Biochemist: One glycine stands out at this site: it sits in a target helix among much bulkier neighbours, with a binder phenylalanine lying against it. The target is a cyanobacterial protein, or one domain of it, annotated as a branched-chain amino acid ABC transporter ATP-binding protein.

The target sequence is MEVPPPPSITPRQMNLLRVVASMAWSDGELATEEVNVMLDQFSRLFAKQEQQQQELQQELRDYLMQNIPLEELIPKLETQPERELVLILGYEVINSSSRTPDEPKINPDEAAAYQKLLDLLNLPSEVVERLEVEMDNPSDSKAQLIETITRKLGEFIHK

The starting 63-residue minibinder is SRRRRRKLRAIIRIIRALARAFRRARRGRGDDDDDDDEYPSFTSQDWFLFFIIFDVALAFLKA

Backbone model:
């Protein structure tokens, strides 16, 4: 049985996005070692067999080359638990990058990216503050992260 | 760079947590994956969420 395909977009939307992608997406960053690791880990969510994983990785690369802007994608998240999951990702990534003493806590590019994400997610400020406090809990960051993700994903799936 | 690799490790932790939570939630209780080849069916909305998560992760990796 085949892995379910990604959500389709219309041919007109595809053509417009290809024009935008060709103007903005011209570097080889999708071929870096780090992106290859991400593709491997993501493909394992959807397939057990190596051949199917490799096929999914290629489809993900082709899809990412379309470079659909987050401004078009994030508003289509229908539920608050989905949007909260995306916030959790952004916050954890930024905070993990600041954990060495020889680097600033957050660099300007990361701060700008996080602020852009917040604007797009359009979550109530009290929700954002609550999640940030919850993720800043120093007692056990790995266990807390897994518990938070599990709770939010369950809310999304069982809504 | 070392900063990029730290961000990658955080992303991988989140991806693995999502995978475990998703399989558990989609399959329900008592019908855990005892069959090596059975993955849960993914809806179009599941795929959309996962693509957005990947896209956001990539944006932060690049920042």
């Amino acid at each position: 049985m085949e892995v379910p395909p990604p959500p389709s977009i219309t041919p007109r939307q595809m053509n417009l996005l290809r024009v935008v992608a060709s103007m903005a997406w011209s570097d080889g960053e999708l071929a870096t070692e780090e992106v290859n690791v991400m593709l491997d880990q993501f493909s394992r969510l959807f397939a057990k067999q190596e051949q199917q994983q490799q096929e999914l990785q290629q489809e993900l690369r082709d899809y990412l080359m379309q470079n659909i802007p987050l401004e078009e994608l994030i508003p289509k998240l229908e539920t608050q638990p989905e949007r909260e999951l995306v916030l959790i990702l952004g916050y954890e990534v930024i905070n993990s990058s600041s954990r060495t003493p020889d680097e600033p806590k957050i660099n300007p590019d990361e701060a700008a990216a996080y602020q852009k994400l917040l604007d797009l997610l359009n979550l109530p400020s009290e929700v954002v503050e609550r999640l940030e406090v919850e993720m800043d809990n120093p007692s056990d960051s790995k266990a807390q992260l897994i518990e938070t993700i599990t709770r939010k994903l369950g809310e999304f799936i069982h809504k | 760079s070392r900063r990029r690799r730290r961000k990658l490790r955080a992303i991988i932790r989140i991806i693995r947590a999502l995978a475990r939570a998703f399989r558990r939630a989609r399959r329900g209780r008592g019908d855990d994956d005892d069959d090596d080849d059975e993955y849960p069916s993914f809806t179009s909305q599941d795929w959309f969420l996962f693509f957005i998560i990947f896209d956001v992760a990539l944006a932060f990796l690049k920042a």

Structural biologist: That pair is target G90 and binder F60. The binder has two helices joined by a long, partly acidic loop. Every structure and outcome here comes from computation, not from experiment. Each candidate is made from the baseline, the best design so far, and compared with it.

Biochemist: Following E38->D, how does binding compare with the baseline?

Structural biologist: It is predicted to be comparable, so the baseline stays. Neither acid makes a steady target contact from this loop position, which probably explains why shortening it matters so little.

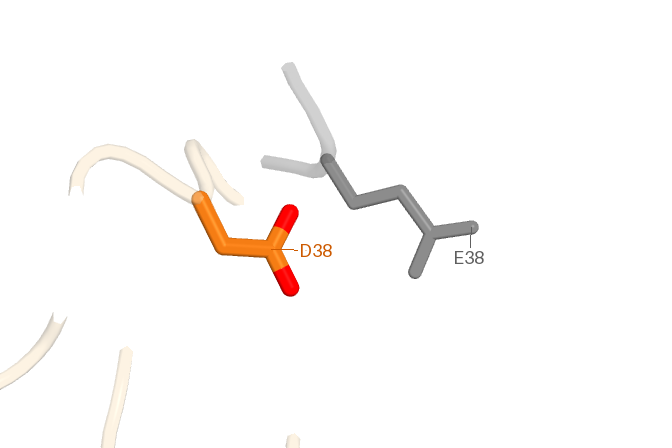
E38->D with the old binder laid onto the new pose, the old side chain gray and the new orange; target residues, blue in close-ups, are too distant to appear. Dashes in these pictures mark polar contacts in a single prediction; a bond that most other predictions lack is treated as absent in the text.

Biochemist: Would F42->L strengthen the binder's grip?

Structural biologist: No, predicted binding stays roughly where it is, and we keep F42. This binder loop residue rests against target F46, and leucine does the same, so the contact apparently needs no aromatic ring.

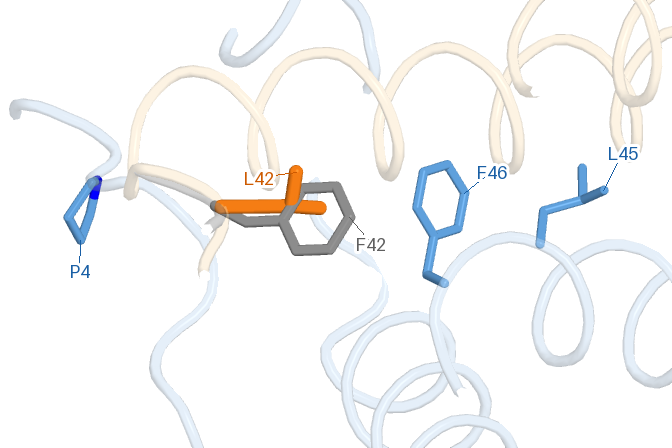
F42->L with target P4, L45 and F46.

Biochemist: Does R2->I make the binder stickier?

Structural biologist: No, it is modelled as about equally sticky and is not adopted. Position 2, at the start of the first helix, has no lasting hold on the target with either side chain.

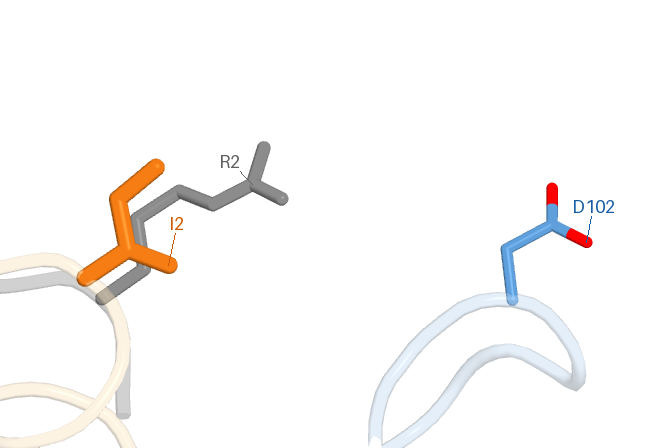
R2->I with target D102.

Biochemist: Is binding diminished in the K7->R candidate?

Structural biologist: Yes, the prediction is diminished binding, so lysine stays. Binder K7, in the first helix, lies along target V93 and S97 and forms a salt bridge with E110. The arginine candidate has no reliable pose to inspect. Since the charge is preserved, I infer that the broader guanidinium group fits poorly.

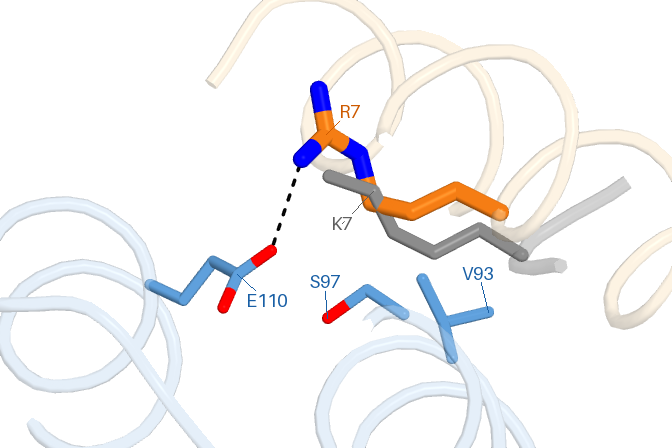
K7->R with target V93, S97 and E110.

Biochemist: Should I prioritize K7->E + K62->R?

Structural biologist: No, predicted binding falls steeply, and the pair is dropped. In the baseline, binder K7 pairs with target E110, and binder K62, ending the second helix, pairs with target E29. Glutamate at 7 would replace attraction with repulsion, a plausible cause, but the pose is uncertain and the two mutations cannot be separated.

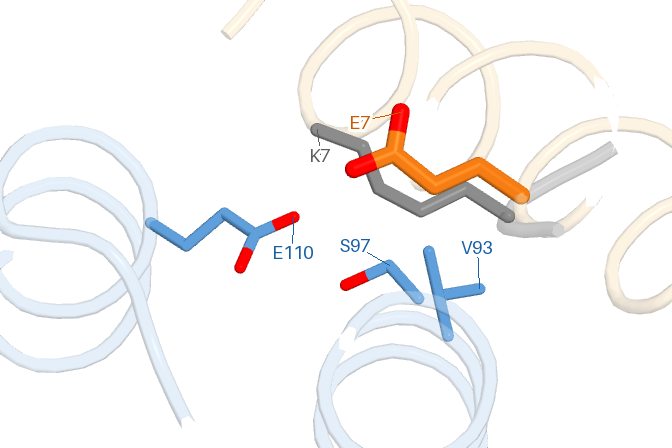
K7->E with target V93, S97 and E110.

Biochemist: How would you rate I14->L?

Structural biologist: Most likely harmful to predicted binding, so isoleucine remains. In the first helix, I14 touches target L89, E92 and I149. Leucine keeps L89 and E92 but loses I149, and binder R13 gives up its hydrogen bond to target S96. New contacts form elsewhere, yet moving the side chain's branch seems to spoil the local fit.

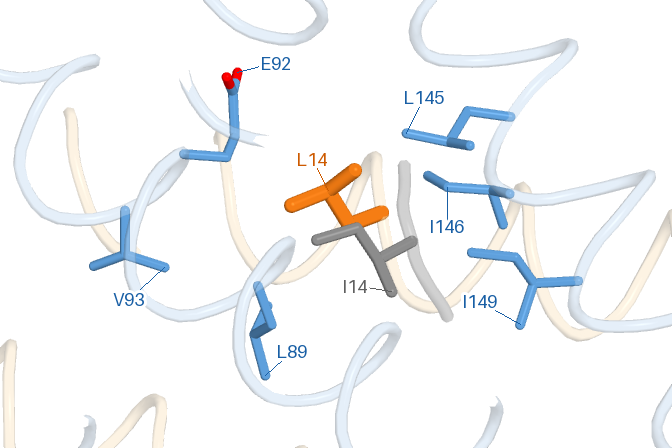
I14->L with target L89, E92, V93, L145, I146 and I149.

Biochemist: How does F50->D + F54->H compare with the baseline?

Structural biologist: It is computed to bind far worse and is discarded. Both rings project from the second helix, F50 onto target F42 and F46, and F54 onto target M38, L39, F42 and L64. No dependable pose emerges for the candidate. Burying an acid and a polar ring against that greasy surface is probably costly, though I cannot divide the blame.

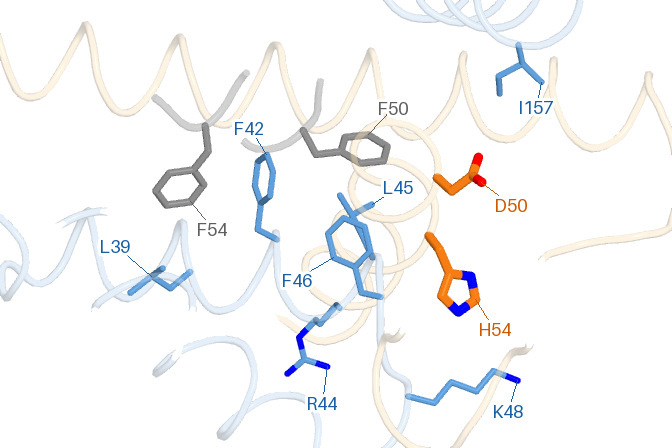
F50->D + F54->H laid onto the earlier design's pose, with target L39, F42, R44, L45, F46, K48 and I157.

Biochemist: Would L8->M + I11->H tighten the grip?

Structural biologist: No, the predicted grip is much weaker, so neither is kept. In the first helix, L8 covers target E34, V37 and M38, while I11 meets target M38 and V93. The model cannot place this candidate with confidence. I suspect polar histidine between nonpolar partners, but methionine may contribute too.

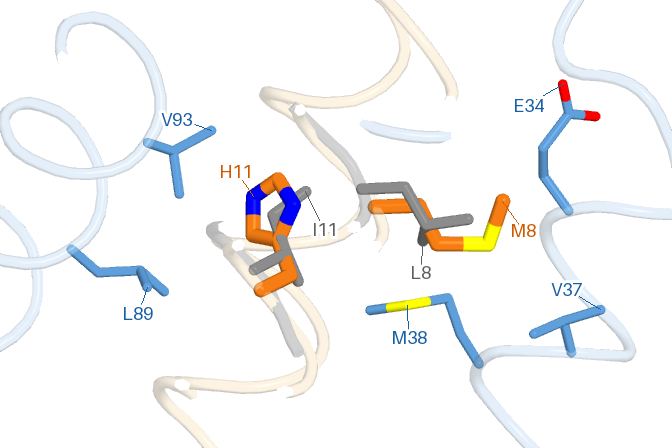
L8->M + I11->H with target E34, V37, M38, L89 and V93.

Biochemist: Does F60->Y make it stickier?

Structural biologist: No, it is expected to be less sticky, and phenylalanine stays. This second-helix ring occupies a pocket formed by target G90, V93, I94, A113, Y114 and L117. The tyrosine candidate's pose is unreliable, but a snug, largely nonpolar pocket plausibly offers a hydroxyl neither room nor a partner.

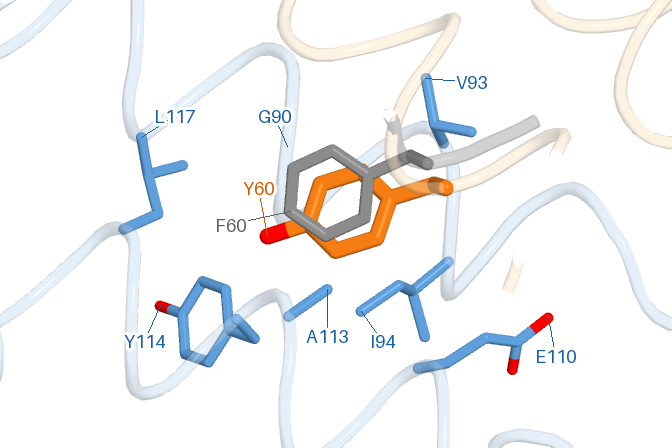
F60->Y with target G90, V93, I94, E110, A113, Y114 and L117.

Biochemist: Is binding diminished with R16->Y?

Structural biologist: Yes, in the prediction, so we retain arginine. From the first helix, R16 hydrogen-bonds to target Q41. Tyrosine keeps that bond and adds packing, so the local contacts don't explain the loss. Farther off, amid some gains, binder R13 loses its bond to target S96 and binder F51 leaves target Y63.

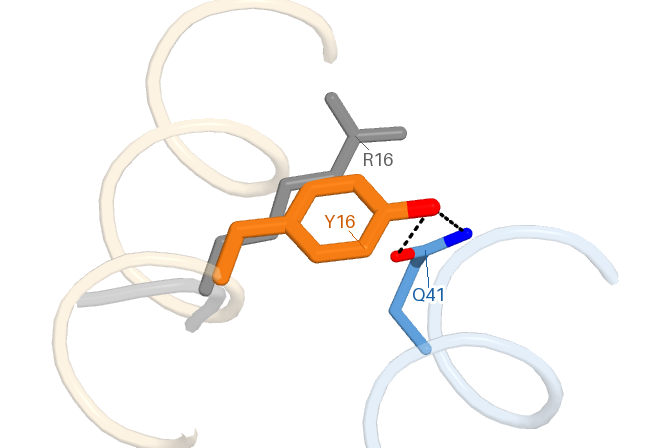
R16->Y with target Q41.

Biochemist: Should I prioritize D46->E?

Structural biologist: Yes, predicted binding rises, and this becomes the baseline. Early in the second helix, aspartate only grazes target F156, whereas glutamate settles against target I157. Its extra methylene probably supplies the reach. Binder R24 also gains a salt bridge to target E147, while some packing elsewhere is lost, so the benefit may not be entirely local.

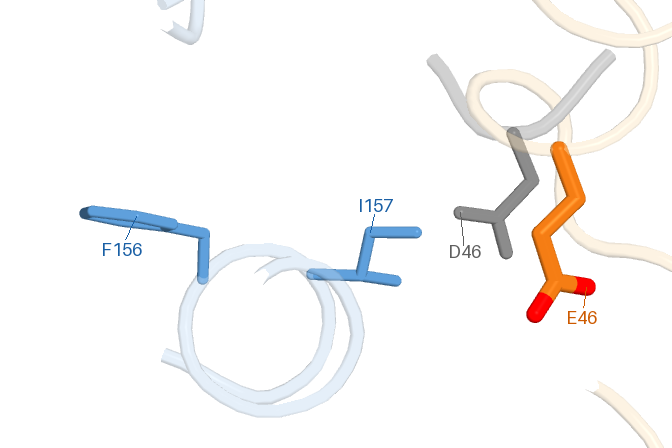
D46->E with target F156 and I157.

Biochemist: What is your rating of I12->N?

Structural biologist: Harmful, most likely, with weaker computed binding, so it is left out. I12, in the first helix, packs against target Q41, which asparagine hardly reaches. Binder D55 and V56 also lose target L70. Even beside a polar residue, nonpolar bulk and better helix propensity seem useful.

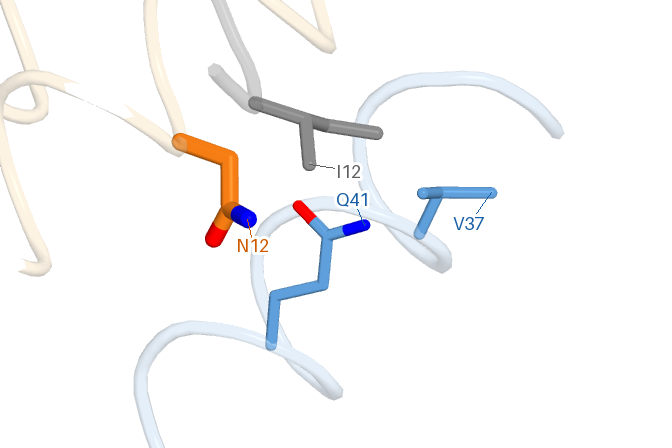
I12->N with target V37 and Q41.

Biochemist: Following A10->K, how does the binder compare?

Structural biologist: It is predicted to bind worse, so alanine stays. A10, in the first helix, rests on target E92. Lysine makes a salt bridge with E92, hydrogen-bonds to the backbone of target E92 and N95, and touches S96. However, it approaches the like charge of target K142, and binder R13 loses its own bridge to E92. The new salt bridge may merely displace an existing one while adding repulsion.

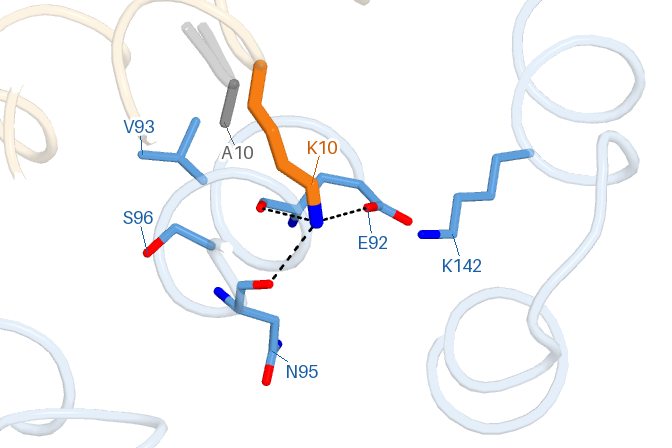
A10->K with target E92, V93, N95, S96 and K142.

Biochemist: Would I15->F strengthen the grip?

Structural biologist: Yes, the predicted grip is far stronger, making this the new baseline. Midway along the first helix, isoleucine touches target F42, L45 and F46. Phenylalanine keeps only F42, while binder A57 gains target L89. Those contacts alone don't account for so large a gain; perhaps the ring fills the space beside target F42 better.

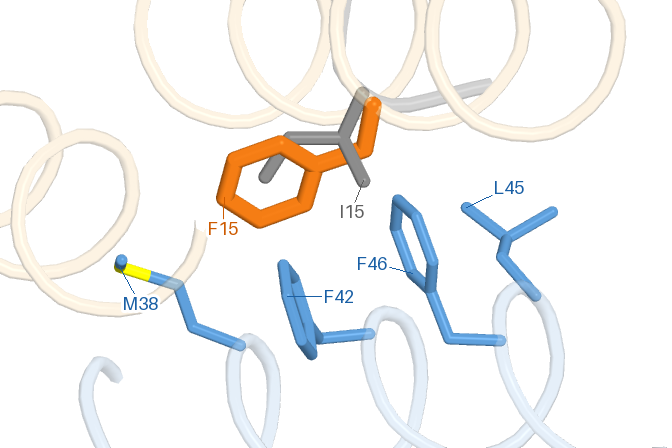
I15->F with target M38, F42, L45 and F46.

Biochemist: Does S44->G + F50->L make the binder stickier?

Structural biologist: Yes, it is modelled as stickier, and both mutations enter the baseline. Position 44, at the start of the second helix, makes no steady target contact either way. Leucine at 50 preserves the packing on target F42 and F46, and binder F51 gains target E59. A smaller side chain might suit a patch now shared with binder F15, or glycine might ease the turn into the helix, but neither mutation is tested alone.

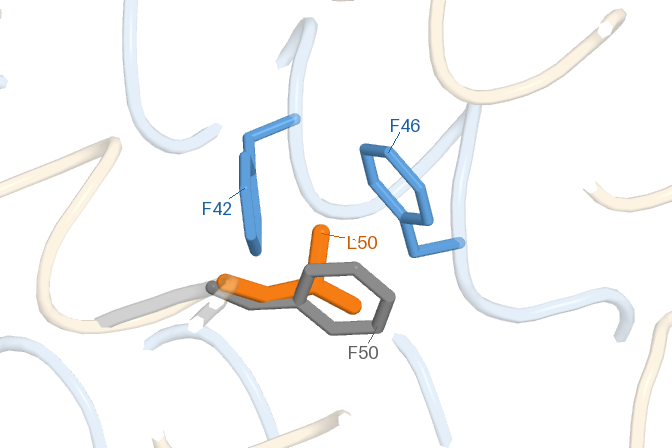
F50->L with target F42 and F46.

Biochemist: Is binding diminished by F54->M?

Structural biologist: No, it is predicted to be about the same, and the baseline holds. Methionine reaches the same target residues as the ring: M38, L39, F42, L60 and L64. A flexible hydrophobic chain seems an adequate substitute here.

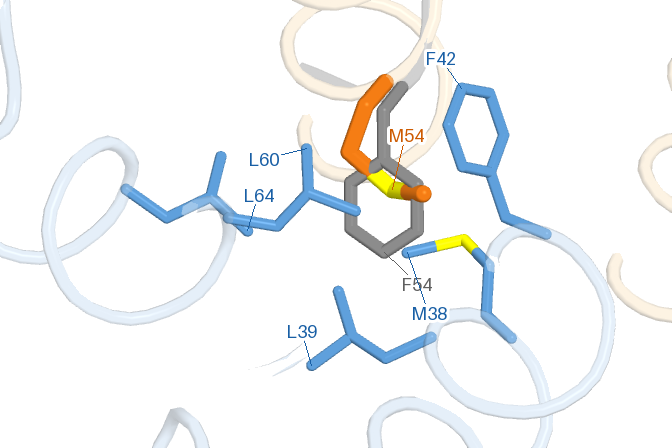
F54->M with target M38, L39, F42, L60 and L64.

Biochemist: Should I prioritize F42->L + K62->Q?

Structural biologist: There is no particular reason to, as expected binding is essentially unchanged, and neither is carried forward. Leucine in the binder loop only brushes target F46. Binder K62 has no salt bridge in this baseline and just skims target D27, while glutamine makes no steady contact. Both positions look peripheral.

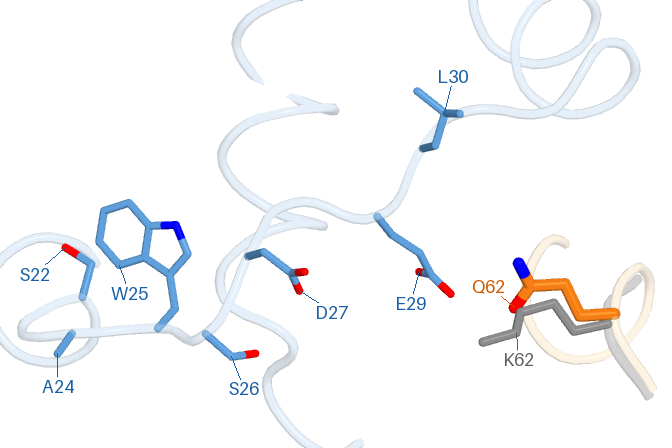
K62->Q with target S22, A24, W25, S26, D27, E29 and L30.

Biochemist: How do you rate A21->I?

Structural biologist: Most likely harmful to modelled binding, so we keep alanine. Late in the first helix, its methyl group nestles against target I146, E147 and T150. Isoleucine retains only T150, and binder F22 and R24 lose their packing on target T150 and E147, respectively. The larger side chain probably props the helices apart.

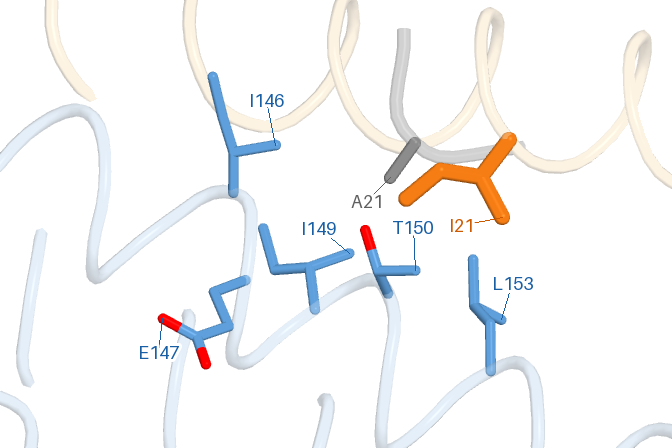
A21->I with target I146, E147, I149, T150 and L153.

Biochemist: With D55->H, how does binding compare?

Structural biologist: It is comparable in the prediction, so aspartate remains. From the second helix, either residue hydrogen-bonds to target Y63 and lies against Y63, L64 and L70. The negative charge therefore seems dispensable.

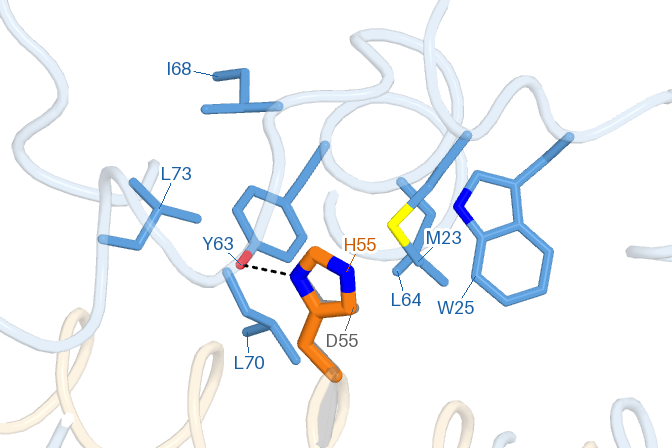
D55->H with target M23, W25, Y63, L64, I68, L70 and L73.

Biochemist: Which design comes out best overall?

Structural biologist: The one carrying I15->F + S44->G + D46->E + F50->L. It is predicted to bind far better than the starting design, with a confidently modelled interface.

Its sequence is SRRRRRKLRAIIRIFRALARAFRRARRGRGDDDDDDDEYPSFTGQEWFLLFIIFDVALAFLKA

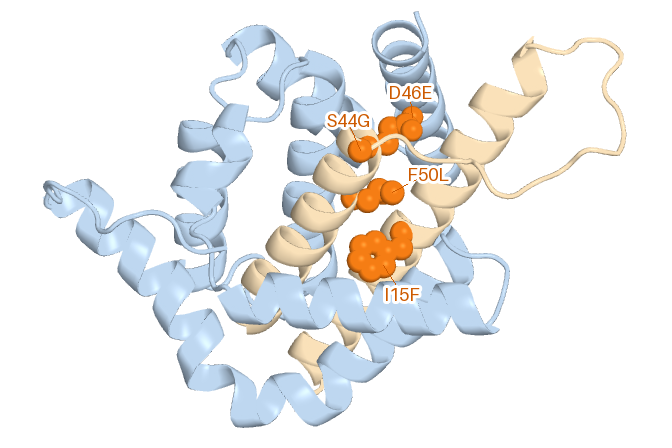
The whole final complex, target pale blue and binder pale orange, with side chains that differ from the start as orange spheres.

Biochemist: So what does this target want from a binder?

Structural biologist: The predictions favor two helices presenting well-fitted hydrophobic faces. On the binder's first helix, that means L8, I11, I12 and I14, and especially phenylalanine at 15 against target F42. On the second, they favor leucine at 50, as tested alongside glycine at 44, phenylalanine or methionine at 54, and phenylalanine at 60 in the pocket at target G90.

Around that core, they favor lysine at binder position 7 for target E110, arginine at 16 for target Q41, and glutamate at 46, which in the final model touches target I157 and hydrogen-bonds to H158. Aspartate or histidine serves at 55, and binder positions 2, 38, 42 and 62 tolerate the conservative or peripheral swaps that leave predicted binding level: isoleucine, aspartate, leucine and glutamine, respectively.

They argue against polar groups on the hydrophobic faces, larger residues in place of the alanines at 10 and 21, and assuming that a similar side chain is safe at 7, 14 or 60.